The starting design is an antibody Fv that sits with both variable domains against an HNH domain-containing protein from Pseudomonadota. The target sequence may represent just one domain of that protein.

Target: MSQSFLPPDTPQFRRLWEAQEGLCALCGKPMPASRAEMDHATLWKKWRPTYDHIIALARGGPDHESNLQLAHALCNKRKGMG

Starting design: VH: QVQLQESGPGLVKPSETLSLTCTVSGFSISGYLLHWVRQAPGKGLEWLGVISGSGSAYYNTPFTSRLTISVDTSKNQFSLKLSSVTAADTAVYYCARALLISLDHWGQGTLVTVSS VL: EIVLTQSPDFQSVTPKEKVTITCRASQSVWRNFHWYQQKPDQSPKLLIKHANRLESGIPSRFSGSGSGTDFTLTINSLEAEDAATYYCQQGLNGLWTFGQGTKLEIK

Structure prediction before any mutation:
Amino acid sequence: MSQSFLPPDTPQFRRLWEAQEGLCALCGKPMPASRAEMDHATLWKKWRPTYDHIIALARGGPDHESNLQLAHALCNKRKGMG
Amino acid sequence: QVQLQESGPGLVKPSETLSLTCTVSGFSISGYLLHWVRQAPGKGLEWLGVISGSGSAYYNTPFTSRLTISVDTSKNQFSLKLSSVTAADTAVYYCARALLISLDHWGQGTLVTVSS
Amino acid sequence: EIVLTQSPDFQSVTPKEKVTITCRASQSVWRNFHWYQQKPDQSPKLLIKHANRLESGIPSRFSGSGSGTDFTLTINSLEAEDAATYYCQQGLNGLWTFGQGTKLEIK
Repeated sequence: MSQSFLPPDTPQFRRLWEAQEGLCALCGKPMPASRAEMDHATLWKKWRPTYDHIIALARGGPDHESNLQLAHALCNKRKGMG
Repeated sequence: QVQLQESGPGLVKPSETLSLTCTVSGFSISGYLLHWVRQAPGKGLEWLGVISGSGSAYYNTPFTSRLTISVDTSKNQFSLKLSSVTAADTAVYYCARALLISLDHWGQGTLVTVSS
Repeated sequence: EIVLTQSPDFQSVTPKEKVTITCRASQSVWRNFHWYQQKPDQSPKLLIKHANRLESGIPSRFSGSGSGTDFTLTINSLEAEDAATYYCQQGLNGLWTFGQGTKLEIK
């Protein structure tokens, strides 16, 4: 088994991915669907799809699928730095 | 298809509670953020609040003391109660569904008039 | 709180003109920015999501652009049926806000 990191391939992930047409909810640019689309682990760590809470958990937002969108890891981190 | 319909009394007396229900069809409310938005006659859109499919509600700051939004997933409905109303609360009230952030489906709106 | 300021508040236009409406956010909303059309006596209708993605069923004469704080809605060749009020909207950080609206009327 030689798999690198893959995004979760769950019904929840696929629903969000399809609703967003594979585009980051923050910057609007494409997200890689798998690690294989990136040349380096560093690029994957920056650009991989991650869950982003629409209403942040720290502000009391629910940890629930209705409160999720997908964003690049880097975009999500930069939004959080405010 | 996806539909939202507001229902409730069109006339409410000052100091009483405005109560509205949104009945939805064509989707399960558990998967979406659900919103109330109002529009006073001749004015712009004013966001009131949102509720998650899990029943957690979040309100626009001016309404936090008077507004309650609740959900009934078994009836595929969510509702609004606004207490201590005045004439300033006269508006068309809309329910809307959000997929992500954008409000992709809206009800037809219902006018609620606050009058003695 | 993120305030959205539209310009102009009102514009009287003739058919086939190119119309541009702007919206400025008080702080960056990235591209999480949306436009709505509200015709007289109707509920709002989503036109453009995510700054530039046209909602299904919306005519191609509508387009959106921008990111961060400055956003534009363009109607390339105005039709009489486009007489309406247009609203921008953001929901970053779990607080939804609308711009004050831009009313377009046909001369």

Every complex described here is a computed model, and every binding outcome is a prediction drawn from such models. Binder residues carry the prefix VH or VL, while unprefixed residues belong to the target. Numbering runs sequentially along each chain, without an antibody numbering scheme.

On one side of the site, VL W30 lies against L26, C27, C75, R78 and K79, and VL R31 forms a backbone-to-backbone hydrogen bond with L26. VL H50 bonds to the backbone of C24 and A25, and VL R53 forms a salt bridge with E21. In the middle, VH L33, VH I101 and VL W96 gather around I54, whose backbone pairs with that of VL G94. VH L99 meets A19, and VH L100 meets Q20 and Q69. On the other side, CDR-H2 follows the loop from G60 to S66, with VH Y58 also covering I55. Each new design is built from, and compared with, the best so far, called the incumbent.

The first design combines VH S52R with VL N93D, and the predicted advantage goes to the incumbent by a wide margin. Originally, VH S52 just brushes P62 and S66, as VL N93 does I54 and R59. The variant cannot be placed reliably on the target, so its contacts are unknown. Arginine may be too large for the space under CDR-H2, but either replacement could be responsible.

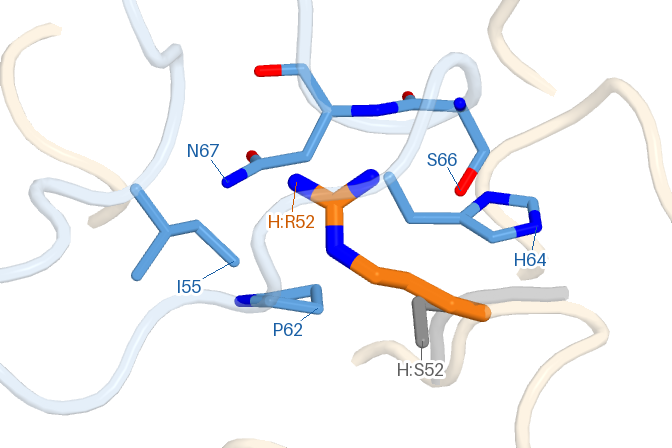
VH S52R, laid onto the earlier pose near I55, P62, H64, S66 and N67, with the old side chain gray, the new one orange and target residues blue. Only one of the repeated predictions is pictured each time, with dashes for its possible hydrogen bonds; some don't hold up in repeat predictions, and the text doesn't count them.

Prediction places VH I101A about level with the incumbent. In CDR-H3, isoleucine rests against I54, which alanine hardly reaches. Hydrogen bonds from VH G53 to S66 and from VL H50 to A25 also disappear. The other residues around I54 may provide enough cover to tolerate the shorter side chain, but without a gain the replacement is set aside.

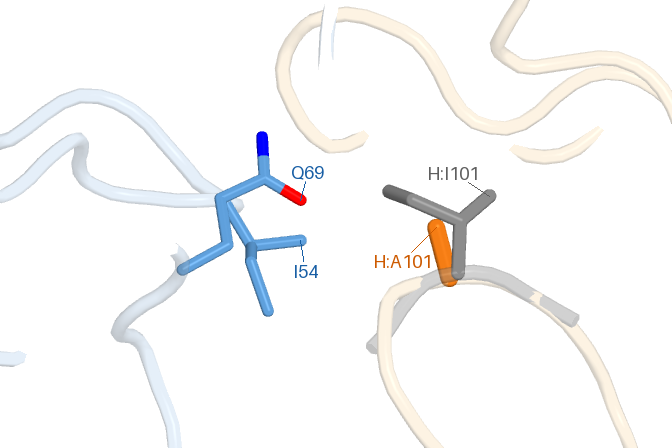
VH I101A beside I54 and Q69.

With VH S54G and VL R31K, the modeled complex is likely about as tight as the incumbent's, and neither replacement is kept. Glycine gives up most of the serine's contact with H64. Lysine preserves the backbone bond to L26 and the contact with C27, and also reaches G28. Exchanging one long, positive side chain for another changes little chemically, which fits the tie.

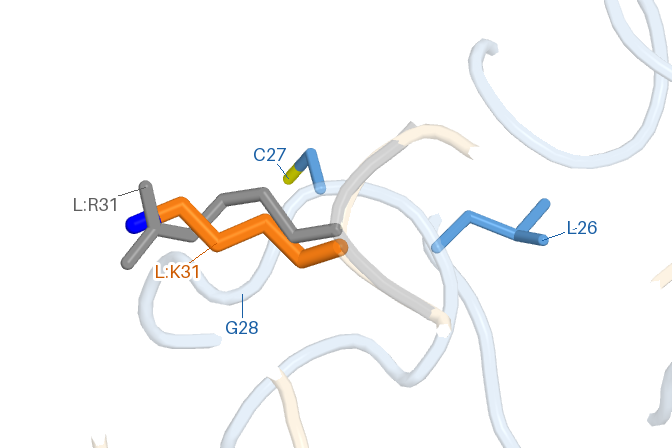
VL R31K beside L26, C27 and G28.

VL R31V is predicted to make a better binder, and this design becomes the incumbent. Valine retains the backbone bond to L26 and the contact with C27, while adding packing against L26 itself. A few contacts elsewhere lapse, including VH L99 with A19. A compact, beta-branched hydrophobe plausibly suits this nonpolar patch, and it has less flexibility to lose on binding than arginine.

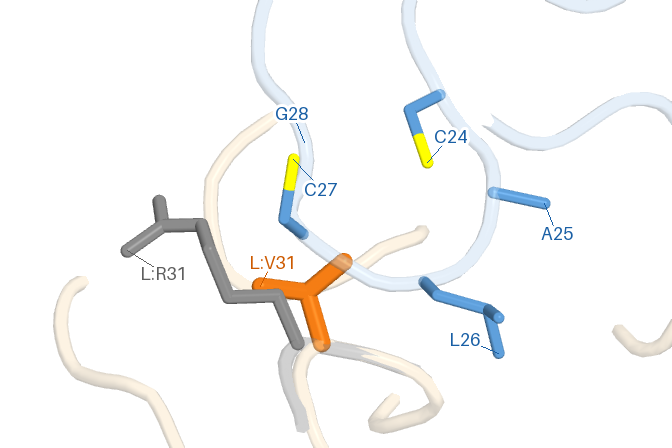
VL R31V along the target segment from C24 to G28.

Setting VL W30Y against the new incumbent, the predicted advantage lies with the incumbent. In CDR-L1, tryptophan spans L26, C27, C75, R78 and K79, linking a target loop to a helix. Tyrosine holds only L26 and K79. It is still aromatic, but its smaller ring apparently cannot cover the same surface.

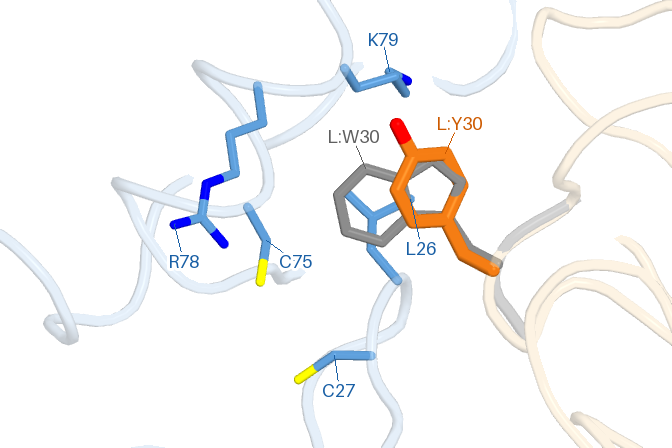
VL W30Y among L26, C27, C75, R78 and K79.

The pair VL W30Y and VL V31R falls far below the incumbent in predicted binding. Tyrosine now rests on L26 alone, and the restored arginine only grazes L26, C27 and G28, without the backbone bond. Since the loss exceeds that from tyrosine alone, valine seems to help hold CDR-L1 in place when its neighbor is weakened.

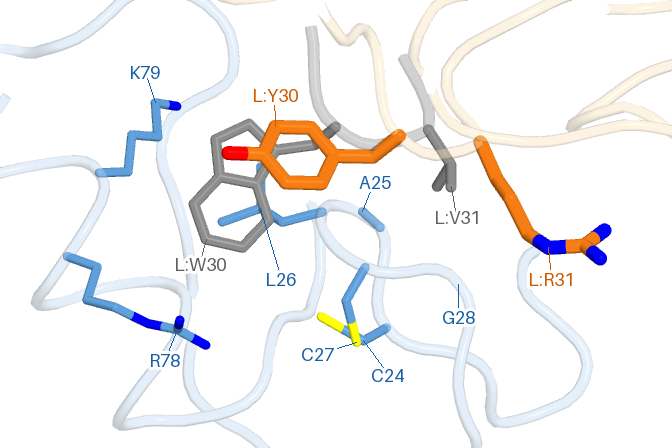
VL W30Y and VL V31R near C24 to G28, R78 and K79.

The modeled complex bearing VL W30V is likely looser than the incumbent's. Valine loses the tryptophan's reach to C75, R78 and K79 and scarcely meets L26 and C27. The backbone bonds from VL V31 to L26 and from VL G94 to I54 go too, suggesting that the large ring helps seat the surrounding VL loops.

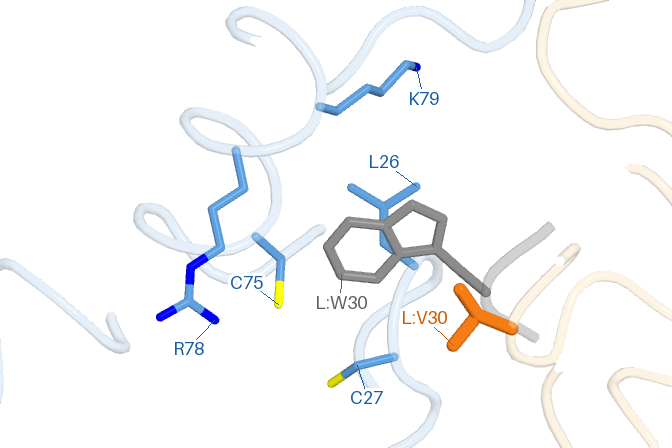
VL W30V with L26, C27, C75, R78 and K79.

VL V31L is predicted to leave a much poorer binder. Leucine keeps the backbone bond to L26, but its packing shifts from L26 and C27 to C27 and G28. VL R53 loses a hydrogen bond to the backbone of A19, although some contacts appear elsewhere. These changes do not readily explain so large a loss. Valine's benefit probably depends on its short, branched shape as well as its hydrophobicity.

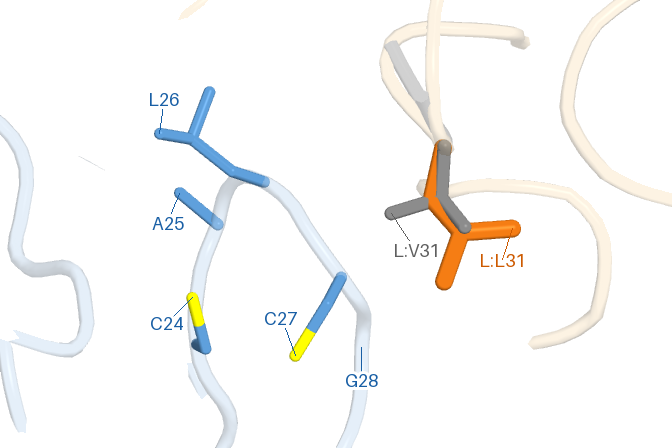
VL V31L beside C24, A25, L26, C27 and G28.

For VH L33V with VH S54W, the predicted advantage is heavily on the incumbent's side. Before the change, VH L33 lies against I54 and S66, while VH S54 skims P62 and H64. Afterward, the model yields no trustworthy binding arrangement. Shortening the leucine could remove useful packing, and tryptophan could crowd the target loop, but this design cannot separate the two.

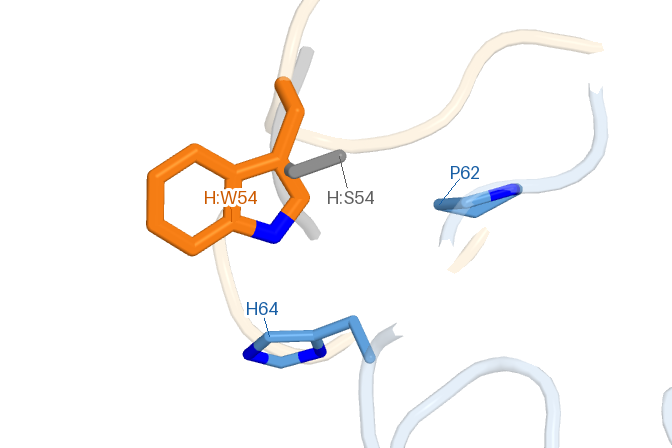
VH S54W near P62 and H64.

Prediction places VH I29M with VH S52A above the incumbent, so both join VL R31V. Neither isoleucine nor methionine at VH position 29 makes a lasting target contact. At VH position 52, serine rests on P62 in the incumbent, whereas alanine only brushes P62 and S66. A hydrogen bond appears between the VH G31 backbone and R15. The benefit may come indirectly from a resettling of the VH loops, and neither replacement can be credited alone.

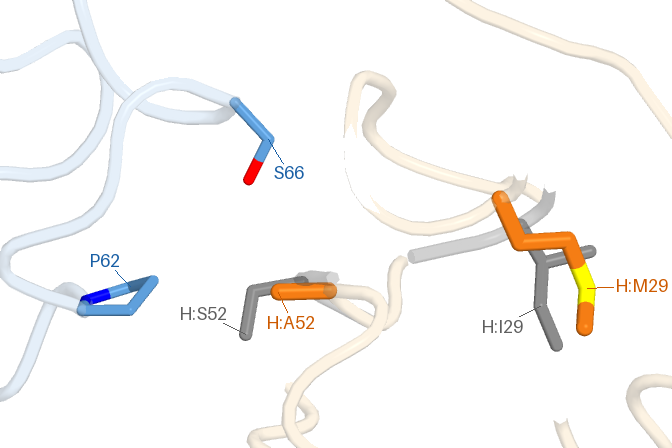
VH S52A and VH I29M, with P62 and S66.

With VL W30I, the modeled complex is likely far looser than the incumbent's. The tryptophan's broad coverage shrinks to glancing contact with L26 and C27. The bonds from VL V31 to L26 and from VH G31 to R15 are lost as well. Like valine, isoleucine is hydrophobic but lacks the wide, flat face that this surface appears to need.

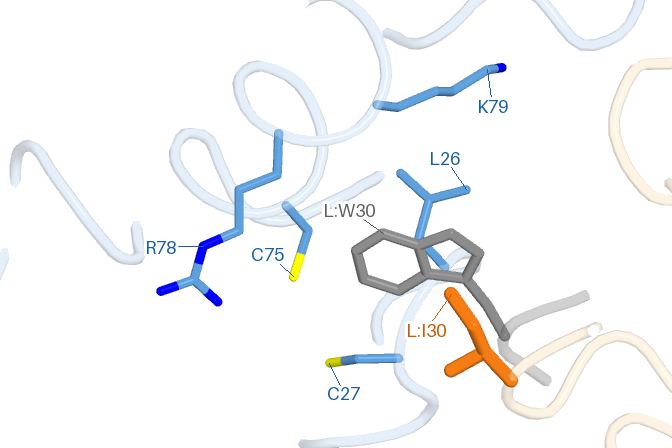
VL W30I among L26, C27, C75, R78 and K79.

VH S54D is predicted to leave binding essentially unchanged, and it is not carried forward. Where serine only skims P62, aspartate settles against P62 and H64, and the VH G53 backbone regains its bond to S66. VH L100 loses contact with A19. The cost of stripping water from a carboxylate may offset the added contacts.

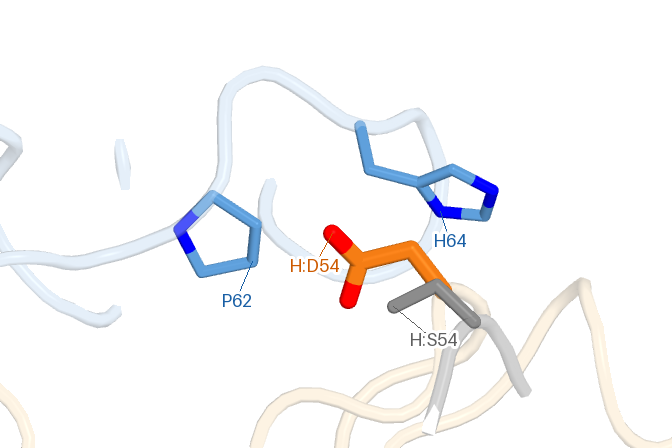
VH S54D beside P62 and H64.

Comparing VH L100R plus VL V31R with the incumbent gives the incumbent a large predicted advantage. In CDR-H3, arginine abandons the leucine's contacts with A19, Q20 and Q69 for packing against I54, a salt bridge with E65 and a bond to the L68 backbone. VL R31 keeps the backbone bond to L26 but packs only against C27, and VL R53 loses its salt bridge with E21. The new polar contacts evidently do not compensate. Because arginine is already disfavored at VL position 31, the share due to VH L100R is uncertain.

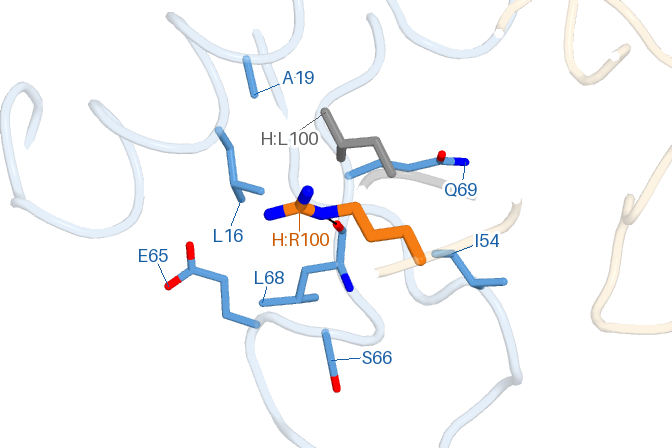
VH L100R with L16, A19, I54, E65, S66, L68 and Q69.

VL L95E comes out above the incumbent in predicted binding and is carried forward. Leucine at this CDR-L3 position hardly meets R59, whereas glutamate forms a salt bridge with it. Nearby, VH L33 gains contact with N67, and VH A52 and VH S54 with H64, although VH L100 leaves A19. The simplest inference is that a negative side chain gives R59 a charge partner that leucine cannot supply.

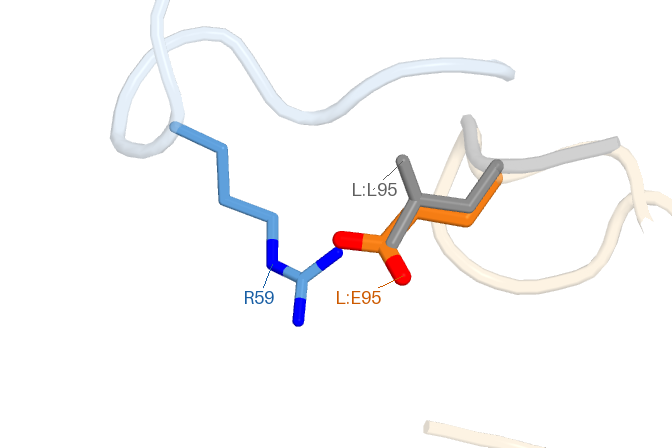
VL L95E beside R59.

The modeled complex bearing VH G31L is likely little different in strength from the incumbent's, so glycine stays. At this CDR-H1 position, glycine bonds to R15 through its backbone, while leucine lies against R15 instead. The trade of a hydrogen bond for packing appears roughly even.

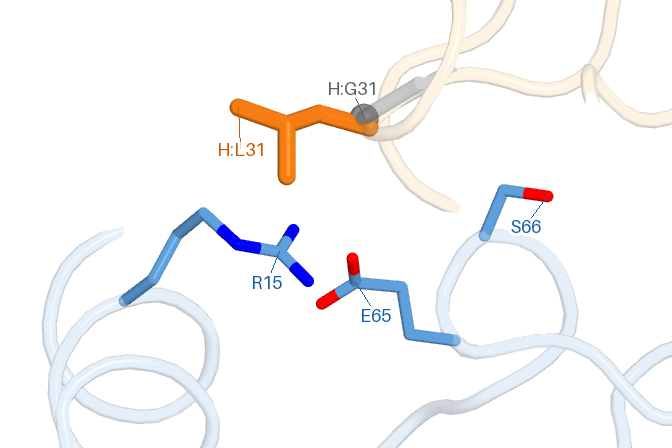
VH G31L near R15, E65 and S66.

Together, VH S30R and VH Y32K are predicted to make a much poorer binder. Serine lightly touches H64, E65 and S66, but arginine finds no stable partner, even with the acidic E65 nearby. Lysine, like the tyrosine before it, only grazes S66. Their neighbors suffer: VH G31 loses its bond to R15, VH L33 leaves N67 and VH A52 leaves P62. One or both of the original residues may support the shape of CDR-H1.

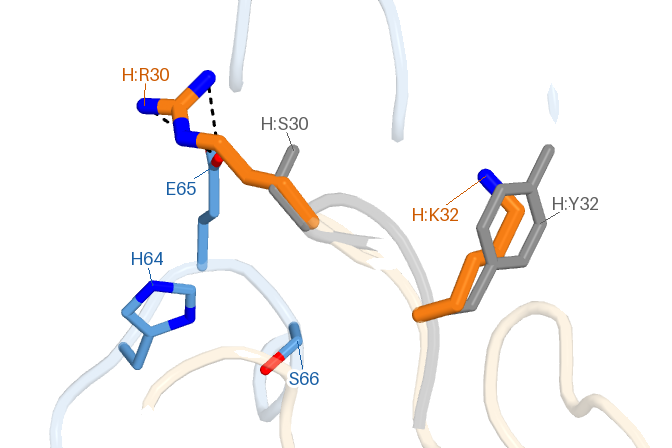
VH S30R and VH Y32K near H64, E65 and S66.

Between the incumbent and a design with VH Y58D and VL W30I, prediction strongly favors the incumbent. In CDR-H2, aspartate keeps the tyrosine's contact with I55, loses G60 and forms a salt bridge with R59. Isoleucine retains only C27 from the tryptophan's patch, and VL V31 again loses its backbone bond to L26. VL W30I is very damaging alone in an earlier design, so this result says little about the aspartate.

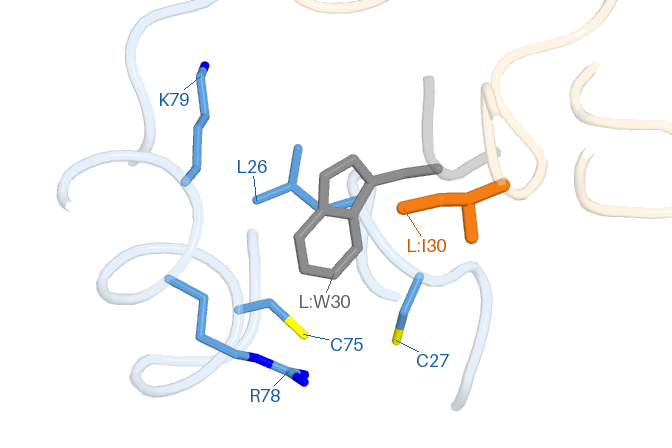
VL W30I with L26, C27, C75, R78 and K79.

The best design overall carries VH I29M, VH S52A, VL R31V and VL L95E. It is predicted to bind far better than the starting design, and its interface is modeled with confidence.

Final design: VH: QVQLQESGPGLVKPSETLSLTCTVSGFSMSGYLLHWVRQAPGKGLEWLGVIAGSGSAYYNTPFTSRLTISVDTSKNQFSLKLSSVTAADTAVYYCARALLISLDHWGQGTLVTVSS VL: EIVLTQSPDFQSVTPKEKVTITCRASQSVWVNFHWYQQKPDQSPKLLIKHANRLESGIPSRFSGSGSGTDFTLTINSLEAEDAATYYCQQGLNGEWTFGQGTKLEIK

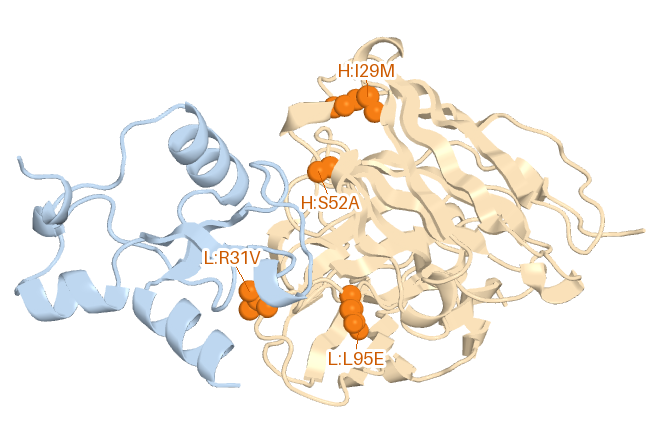
The whole final complex, with the target pale blue, the binder pale orange and the side chains that differ from the start as orange spheres.

Against this target, the predictions most clearly favor tryptophan at VL position 30, spanning L26 and C27 on one side and C75, R78 and K79 on the other. Beside it they favor a compact valine at VL position 31, with its backbone bonded to L26. They also favor glutamate at VL position 95, facing R59, and VH M29 with VH A52 as a pair.

The preferred model retains hydrophobic cover over I54 and I55 from VH L33, VH Y58, VH I101 and VL W96, along with VH L100 against Q20 and Q69 and the salt bridge from VL R53 to E21. Of these, only VH I101 is changed in isolation, and it tolerates alanine. VH positions 31 and 54 likewise accept leucine and aspartate, respectively, without clear gain.

The predictions argue against tyrosine, valine or isoleucine at VL position 30, and against leucine or arginine at VL position 31. More tentatively, because the evidence comes from paired replacements, they discourage tryptophan at VH position 54 and long, positive side chains at VH positions 30, 32, 52 and 100.